The target was a PrtN family pyocin activator from Psychrobacter, possibly a single domain of it: MTDTNTESILIERYQYNPLIPLKLVADDYLPEIKWETLKERARKQDLPFPVVIGGSKNRSTYHVNVKSLARWIDKVSADADKDHLSMQA

The starting design was a 114-residue nanobody, numbered here sequentially along its chain: QVQLVESGGGLVQVGGSLRLSCVVSGSLFDTANVGWYRQAPGKRREMVADIFKSGNTLYAGSVKGRFTISRDNAKKTSYLQMNNVKPEDTGVYYCRLLSWEAYWGQGTQVTVSS

Modelled complex:
Amino acid sequence: MTDTNTESILIERYQYNPLIPLKLVADDYLPEIKWETLKERARKQDLPFPVVIGGSKNRSTYHVNVKSLARWIDKVSADADKDHLSMQA
Amino acid sequence: QVQLVESGGGLVQVGGSLRLSCVVSGSLFDTANVGWYRQAPGKRREMVADIFKSGNTLYAGSVKGRFTISRDNAKKTSYLQMNNVKPEDTGVYYCRLLSWEAYWGQGTQVTVSS
Repeated sequence: MTDTNTESILIERYQYNPLIPLKLVADDYLPEIKWETLKERARKQDLPFPVVIGGSKNRSTYHVNVKSLARWIDKVSADADKDHLSMQA
Repeated sequence: QVQLVESGGGLVQVGGSLRLSCVVSGSLFDTANVGWYRQAPGKRREMVADIFKSGNTLYAGSVKGRFTISRDNAKKTSYLQMNNVKPEDTGVYYCRLLSWEAYWGQGTQVTVSS
């Protein structure tokens, strides 16, 4: 996978961090969703991009891989393969 | 219902300037990211610029310093100011709203002539 236009832009935006705190990503791309709802969806893997969950049960951390974020943006931006990709999940 | 209408495309000389507009119907504009993408013949559609609800902006490296994206939330309009255009800027320019899903305009042709 070598599509880097979107990835290059996002890497610069998020200060070359390969794992971006979910809060920052959501403030940019999903600003209408309350934080508690974002966490619940992340635990269910019910967001448009994968969320990496770490920490303990009572103090979870939530991050988004910048490459995965770029893939989501590119996927929703491409008309040609949208139906094939949506059936995969 | 969301509708996006781009305008302002056309023929522009190398080194010249052009301003594209995207007018959006509906309240989704107020919270969505607004982006401009372009597609040259035989190439994938690529991100050119993006502007968040916060007003923060992103640019592709190839247009940084030459293009400026802006939004006027009262008019539900995004602008792409294209300065110092180059032949490689030729293509169809699309406005896109992104929230959970993407919504696209029909595109406006920009052709850079020598």

Its CDR1 and CDR2 lay against the target's R13 and the stretch from D28 to E32. In CDR3, W100 nestled among target L30, I33, R41, L47 and P48, while L98 and A102 met the helix carrying W72 and V76. The framework contributed too, with M47 against target I9 and K64 forming a salt bridge to target E12. All structures and binding effects here were computed, not measured.

## Step 1: F52M

Next to the starting design, the F52M variant was predicted to bind equally well. In CDR2, phenylalanine had rested against target R13, D28 and Y29, and methionine kept D28 and Y29. The aromatic ring seemed dispensable, but the mutation was not carried forward.

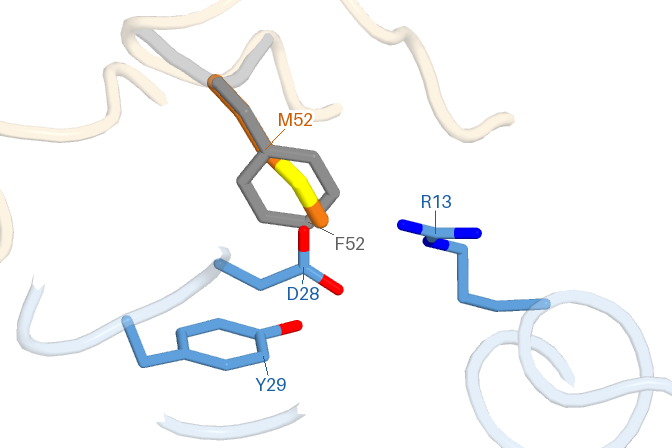
F52M beside target R13, D28 and Y29, with the old side chain gray, the new one orange and target residues blue. Here and below, any dashes link polar atoms that lie close in one sampled model; the description keeps to bonds found in a majority of the models.

## Step 2: T31N

In the modelled complex, T31N bound more favorably than the starting design. This CDR1 threonine had leaned on target E32, whereas asparagine only brushed P31 and E32. Any benefit may have been indirect, since binder L98 gained target I73, and W104 gained D81 and a hydrogen bond to the S77 backbone. This became the current lead.

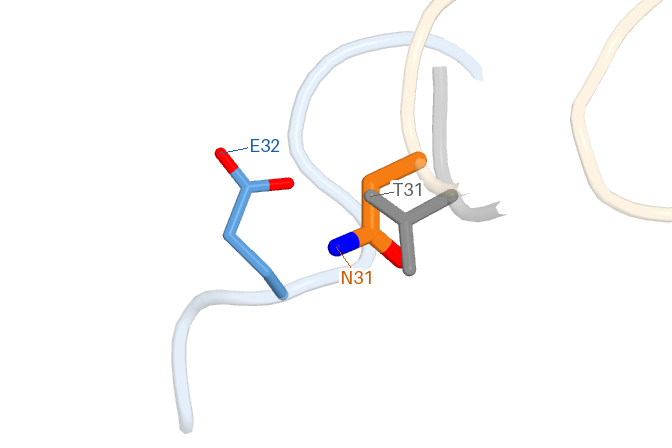
T31N beside target E32.

## Step 3: F52S and L58V

I read F52S with L58V as a predicted gain for binding. Both shrank CDR2 side chains. Serine gave up the ring's packing and only grazed target R13 and D28, while valine kept I9 and R13 and added E12. The nanobody shifted, perhaps because the smaller residues let it settle differently, and its E46 hydrogen-bonded to target N5. The pair was kept, with neither mutation separately credited.

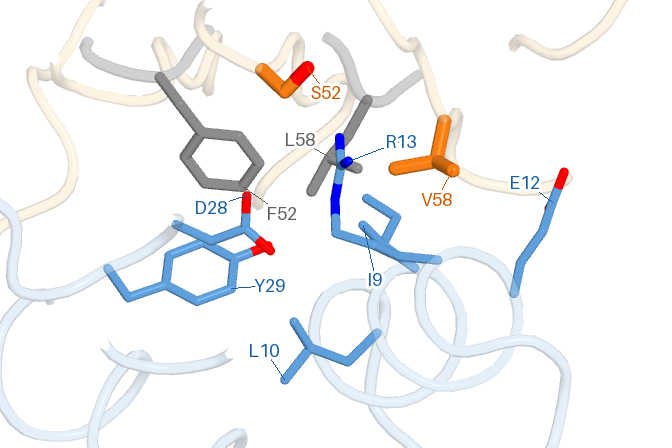
F52S and L58V with target I9, L10, E12, R13, D28 and Y29.

## Step 4: L28I

The binder bearing L28I was predicted to engage the target far more tightly than the current lead. Direct contacts did not explain this: leucine had skimmed target P31 and E32, and isoleucine made no lasting contact. Its branched side chain may have helped shape CDR1, because binder N31 now packed against target P31 and N33 hydrogen-bonded to the target's D28 backbone. L28I joined the lead.

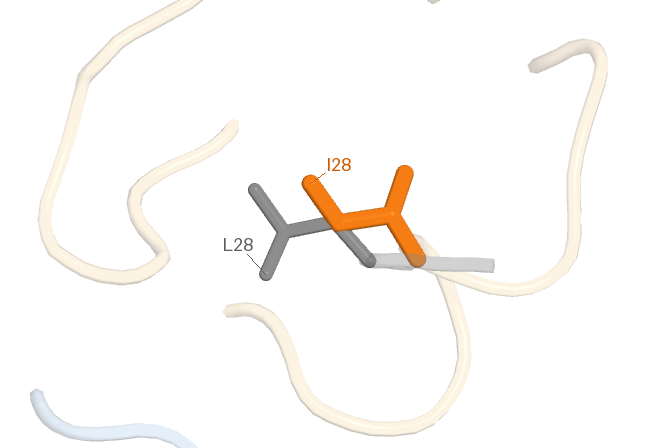
L28I, with the old binder laid onto the new pose and no target residue close enough to draw.

## Step 5: N33I

N33I seemed to hurt predicted binding badly and was dropped. The CDR1 asparagine had lain against target Y29 while bonding to the D28 backbone. Isoleucine's side chain cannot hydrogen-bond, a plausible reason why the variant could not be placed reliably.

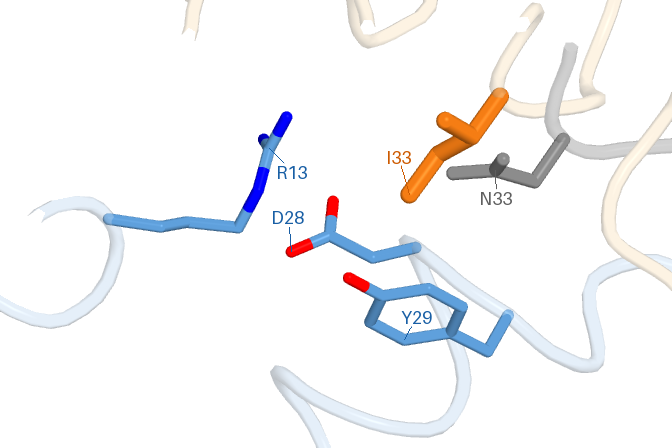
N33I with target R13, D28 and Y29.

## Step 6: K53Y and V58L

Next to the current lead, K53Y with V58L was expected to bind far worse. No dependable pose emerged, and both were discarded. Binder K53 had hydrogen-bonded to the target backbone at A26, D27 and L30, a job suited to lysine's flexible reach and charged tip. Tyrosine could hardly copy that, but leucine also restored bulk near target I9, E12 and R13, so either could have been responsible.

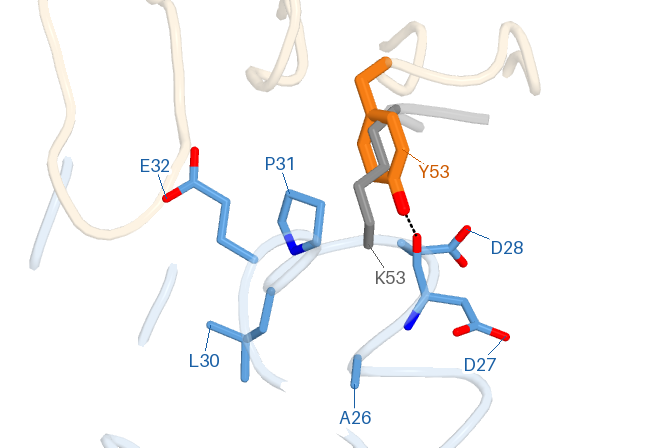
K53Y with target A26, D27, D28, L30, P31 and E32.

## Step 7: R96E

In the calculations, R96E bound much less favorably than the current lead and was rejected. This CDR3 arginine had made only glancing contact with target I73 and S77, yet the variant's placement became uncertain. Reversing the charge may have been costly against an acidic target surface, or may have unsettled the loop.

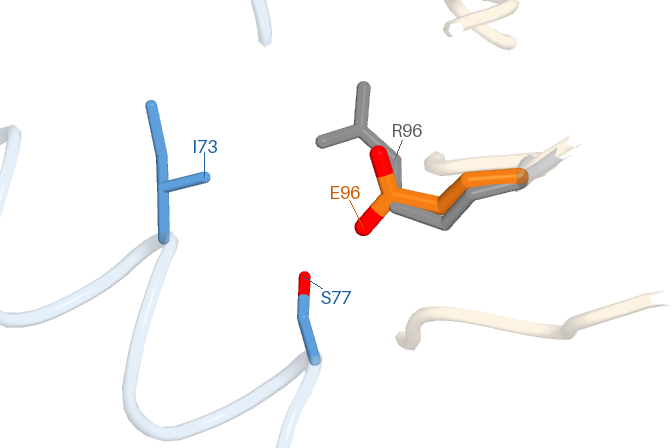
R96E with target I73 and S77, the variant laid onto the earlier design's pose.

## Step 8: E101R

To my eye, E101R was a large predicted loss, so the lead stood. The CDR3 glutamate had scarcely reached target V76, and arginine left no convincing pose. So faint a contact did not explain the result, though the mutation could have disturbed the neighboring W100.

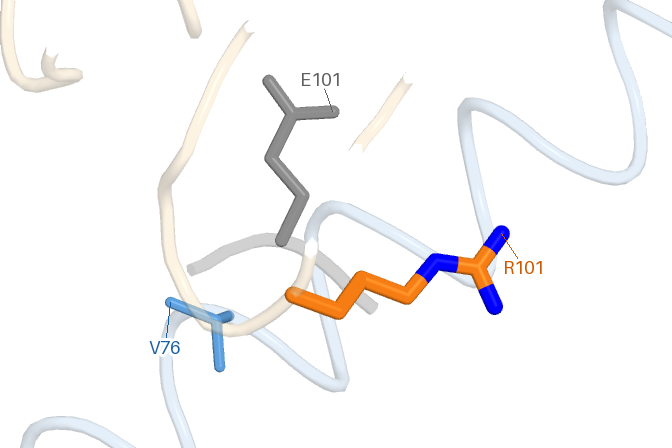
E101R beside target V76.

## Step 9: N31T

With N31T, the modelled binder held the target far less tightly than the current lead did. Both side chains packed against target P31, so the contacts offered no explanation. Asparagine had now outperformed threonine in two backgrounds, perhaps through loop geometry, and it stayed.

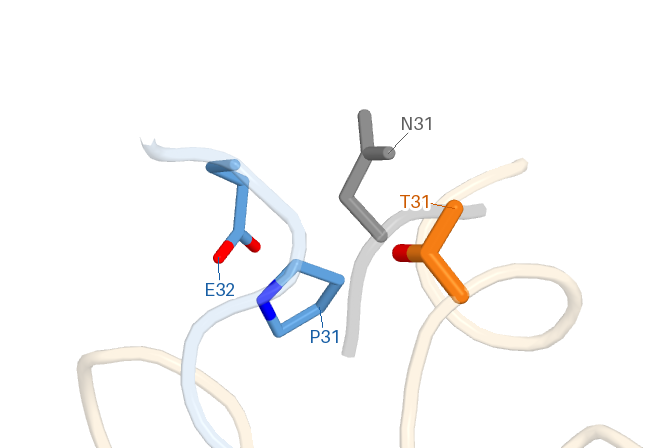
N31T with target P31 and E32.

## Step 10: Y59V

Y59V appeared very damaging to computed binding and was set aside. Tyrosine and valine alike sat at the fringe of target I9 and E12. Elsewhere, binder N33 lost its bond to the target's D28 backbone, and binder D50 and S52 lost packing against target Y29 and D28, respectively. The ring may have been bracing CDR2.

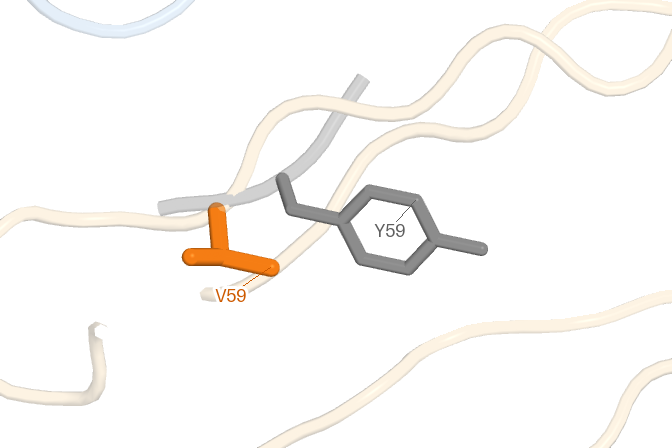
Y59V, with no target residue close enough to draw.

## Step 11: Y59G

Compared with the current lead, Y59G was predicted to bind far worse and was not kept. Marginal contact with target I9 and E12 persisted, but binder N31 came off target P31 and K53 lost its bond to the D27 backbone. Both smaller replacements had disturbed distant contacts, consistent with a supporting role for tyrosine.

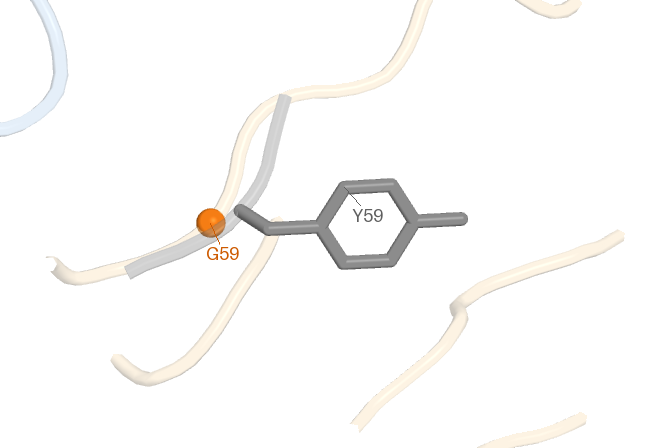
Y59G, with no target residue near enough to show.

## Step 12: L98M and S99D

In the model, L98M with S99D bound much less favorably than the current lead, which was retained. Both CDR3 positions actually touched more of the target: methionine spread from W72 to Y29, I73 and V76, and aspartate pressed against P31 and E32, where serine had grazed P31. However, that put like charges together, and binder N33 and D50 lost their hydrogen bonds to the target's D28 backbone and Y29. Either mutation might have contributed.

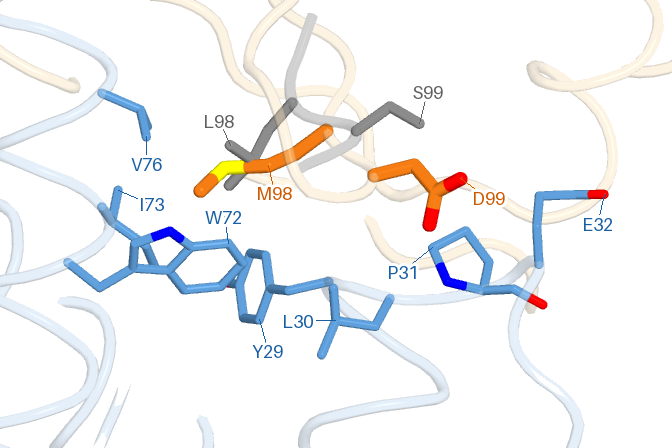
L98M and S99D with target Y29, L30, P31, E32, W72, I73 and V76.

## Step 13: N33Q and N56G

I took N33Q with N56G as a heavy predicted loss, and neither was adopted. The variant had no trustworthy pose. Glutamine kept the amide but may have been too long for the bond to the target's D28 backbone. Glycine may have loosened CDR2, where N56's backbone had bonded to target R13. Their effects could not be separated.

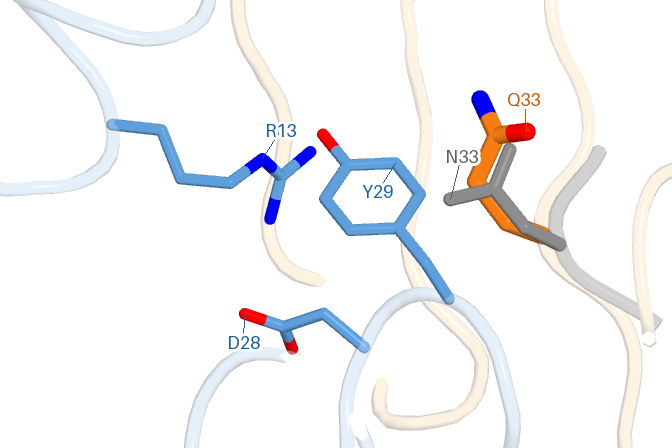
N33Q with target R13, D28 and Y29.

## Step 14: N56S

The binder carrying N56S was expected to grip the target far less tightly than the current lead, and it was rejected. Serine could in principle have kept the backbone bond to target R13, yet the docking became uncertain. Asparagine may favor a local CDR2 conformation that presents this bond.

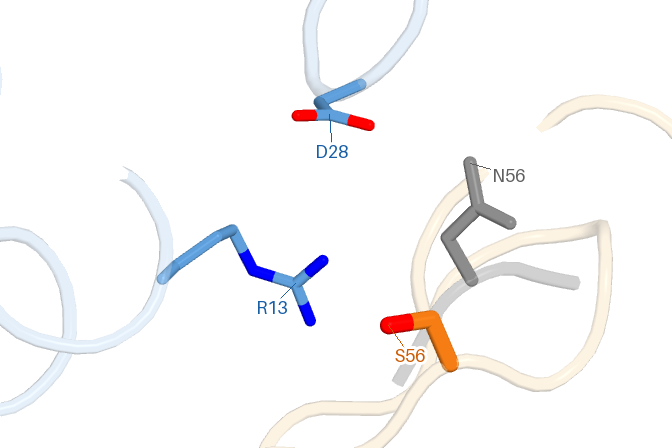
N56S with target R13 and D28.

## Step 15: L98M

L98M alone seemed to hurt predicted binding, and leucine stayed. Methionine traded target W72 for Y29 and I73, the pose moved, and binder N33 again lost its bond to the target's D28 backbone. The longer side chain may have nudged the interface out of register. The loss was milder than in step 12, suggesting that S99D had added its own penalty.

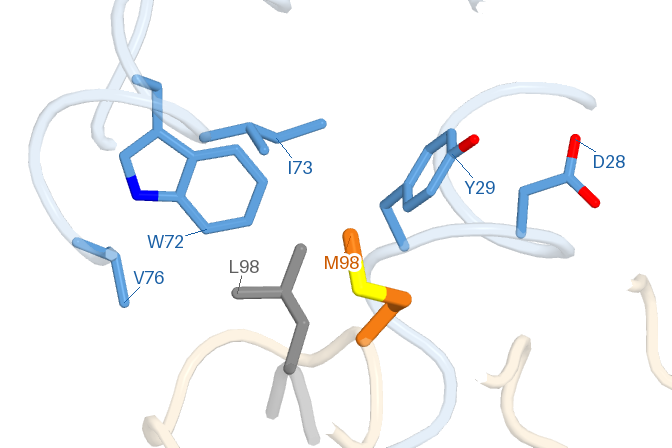
L98M with target D28, Y29, W72, I73 and V76.

## Step 16: D50Y and S52D

Against the current lead, D50Y with S52D was computed to bind far worse, with no credible pose, and was discarded. In CDR2, D50 had formed a salt bridge with target R13 and a hydrogen bond with Y29. Tyrosine removed that charge and added bulk, while aspartate at 52 put an acid where serine had touched target D28. Either could account for the loss.

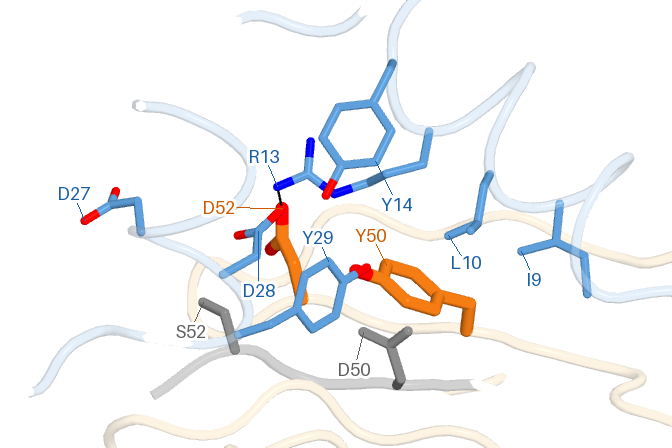
D50Y and S52D with target I9, L10, R13, Y14, D27, D28 and Y29.

## What the target wants

The best design was the step 4 lead, carrying L28I, T31N, F52S and L58V. It had a confidently modelled interface and was predicted to bind far better than the start: QVQLVESGGGLVQVGGSLRLSCVVSGSIFDNANVGWYRQAPGKRREMVADISKSGNTVYAGSVKGRFTISRDNAKKTSYLQMNNVKPEDTGVYYCRLLSWEAYWGQGTQVTVSS

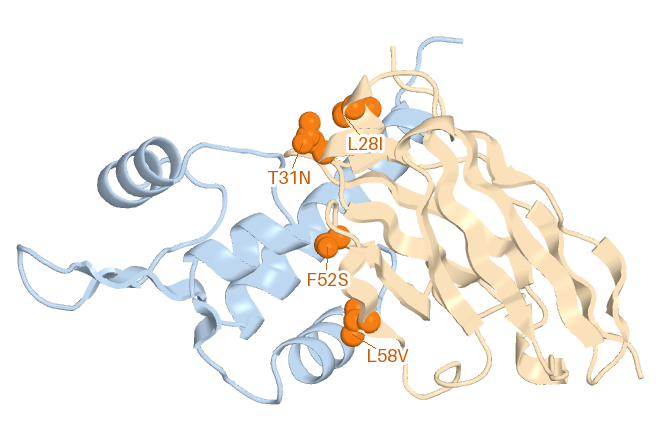
The final complex, target pale blue and binder pale orange, with side chains that differ from the start as orange spheres.

The predictions favored a precise polar center: binder N33 bonding to the target's D28 backbone, acidic D50 meeting target R13 and Y29, K53 reaching the backbone at A26, D27 and L30, and N56 presenting its own backbone to R13. Around this, they favored N31 against target P31, the compact S52 and V58 together, and leucine at 98 against target W72. Binder M47 on target I9, W100 by target L47 and P48, and W104 on the S77 helix supplied further packing, though none was varied.

They also favored I28, Y59, R96 and E101, despite little or no direct contact. Changes to avoid included reversing the charge at 96 or 101, shrinking 59, replacing the asparagines at 31, 33 or 56, and probably placing acids beside target D28 or E32. Extra contacts alone did not ensure better predicted binding.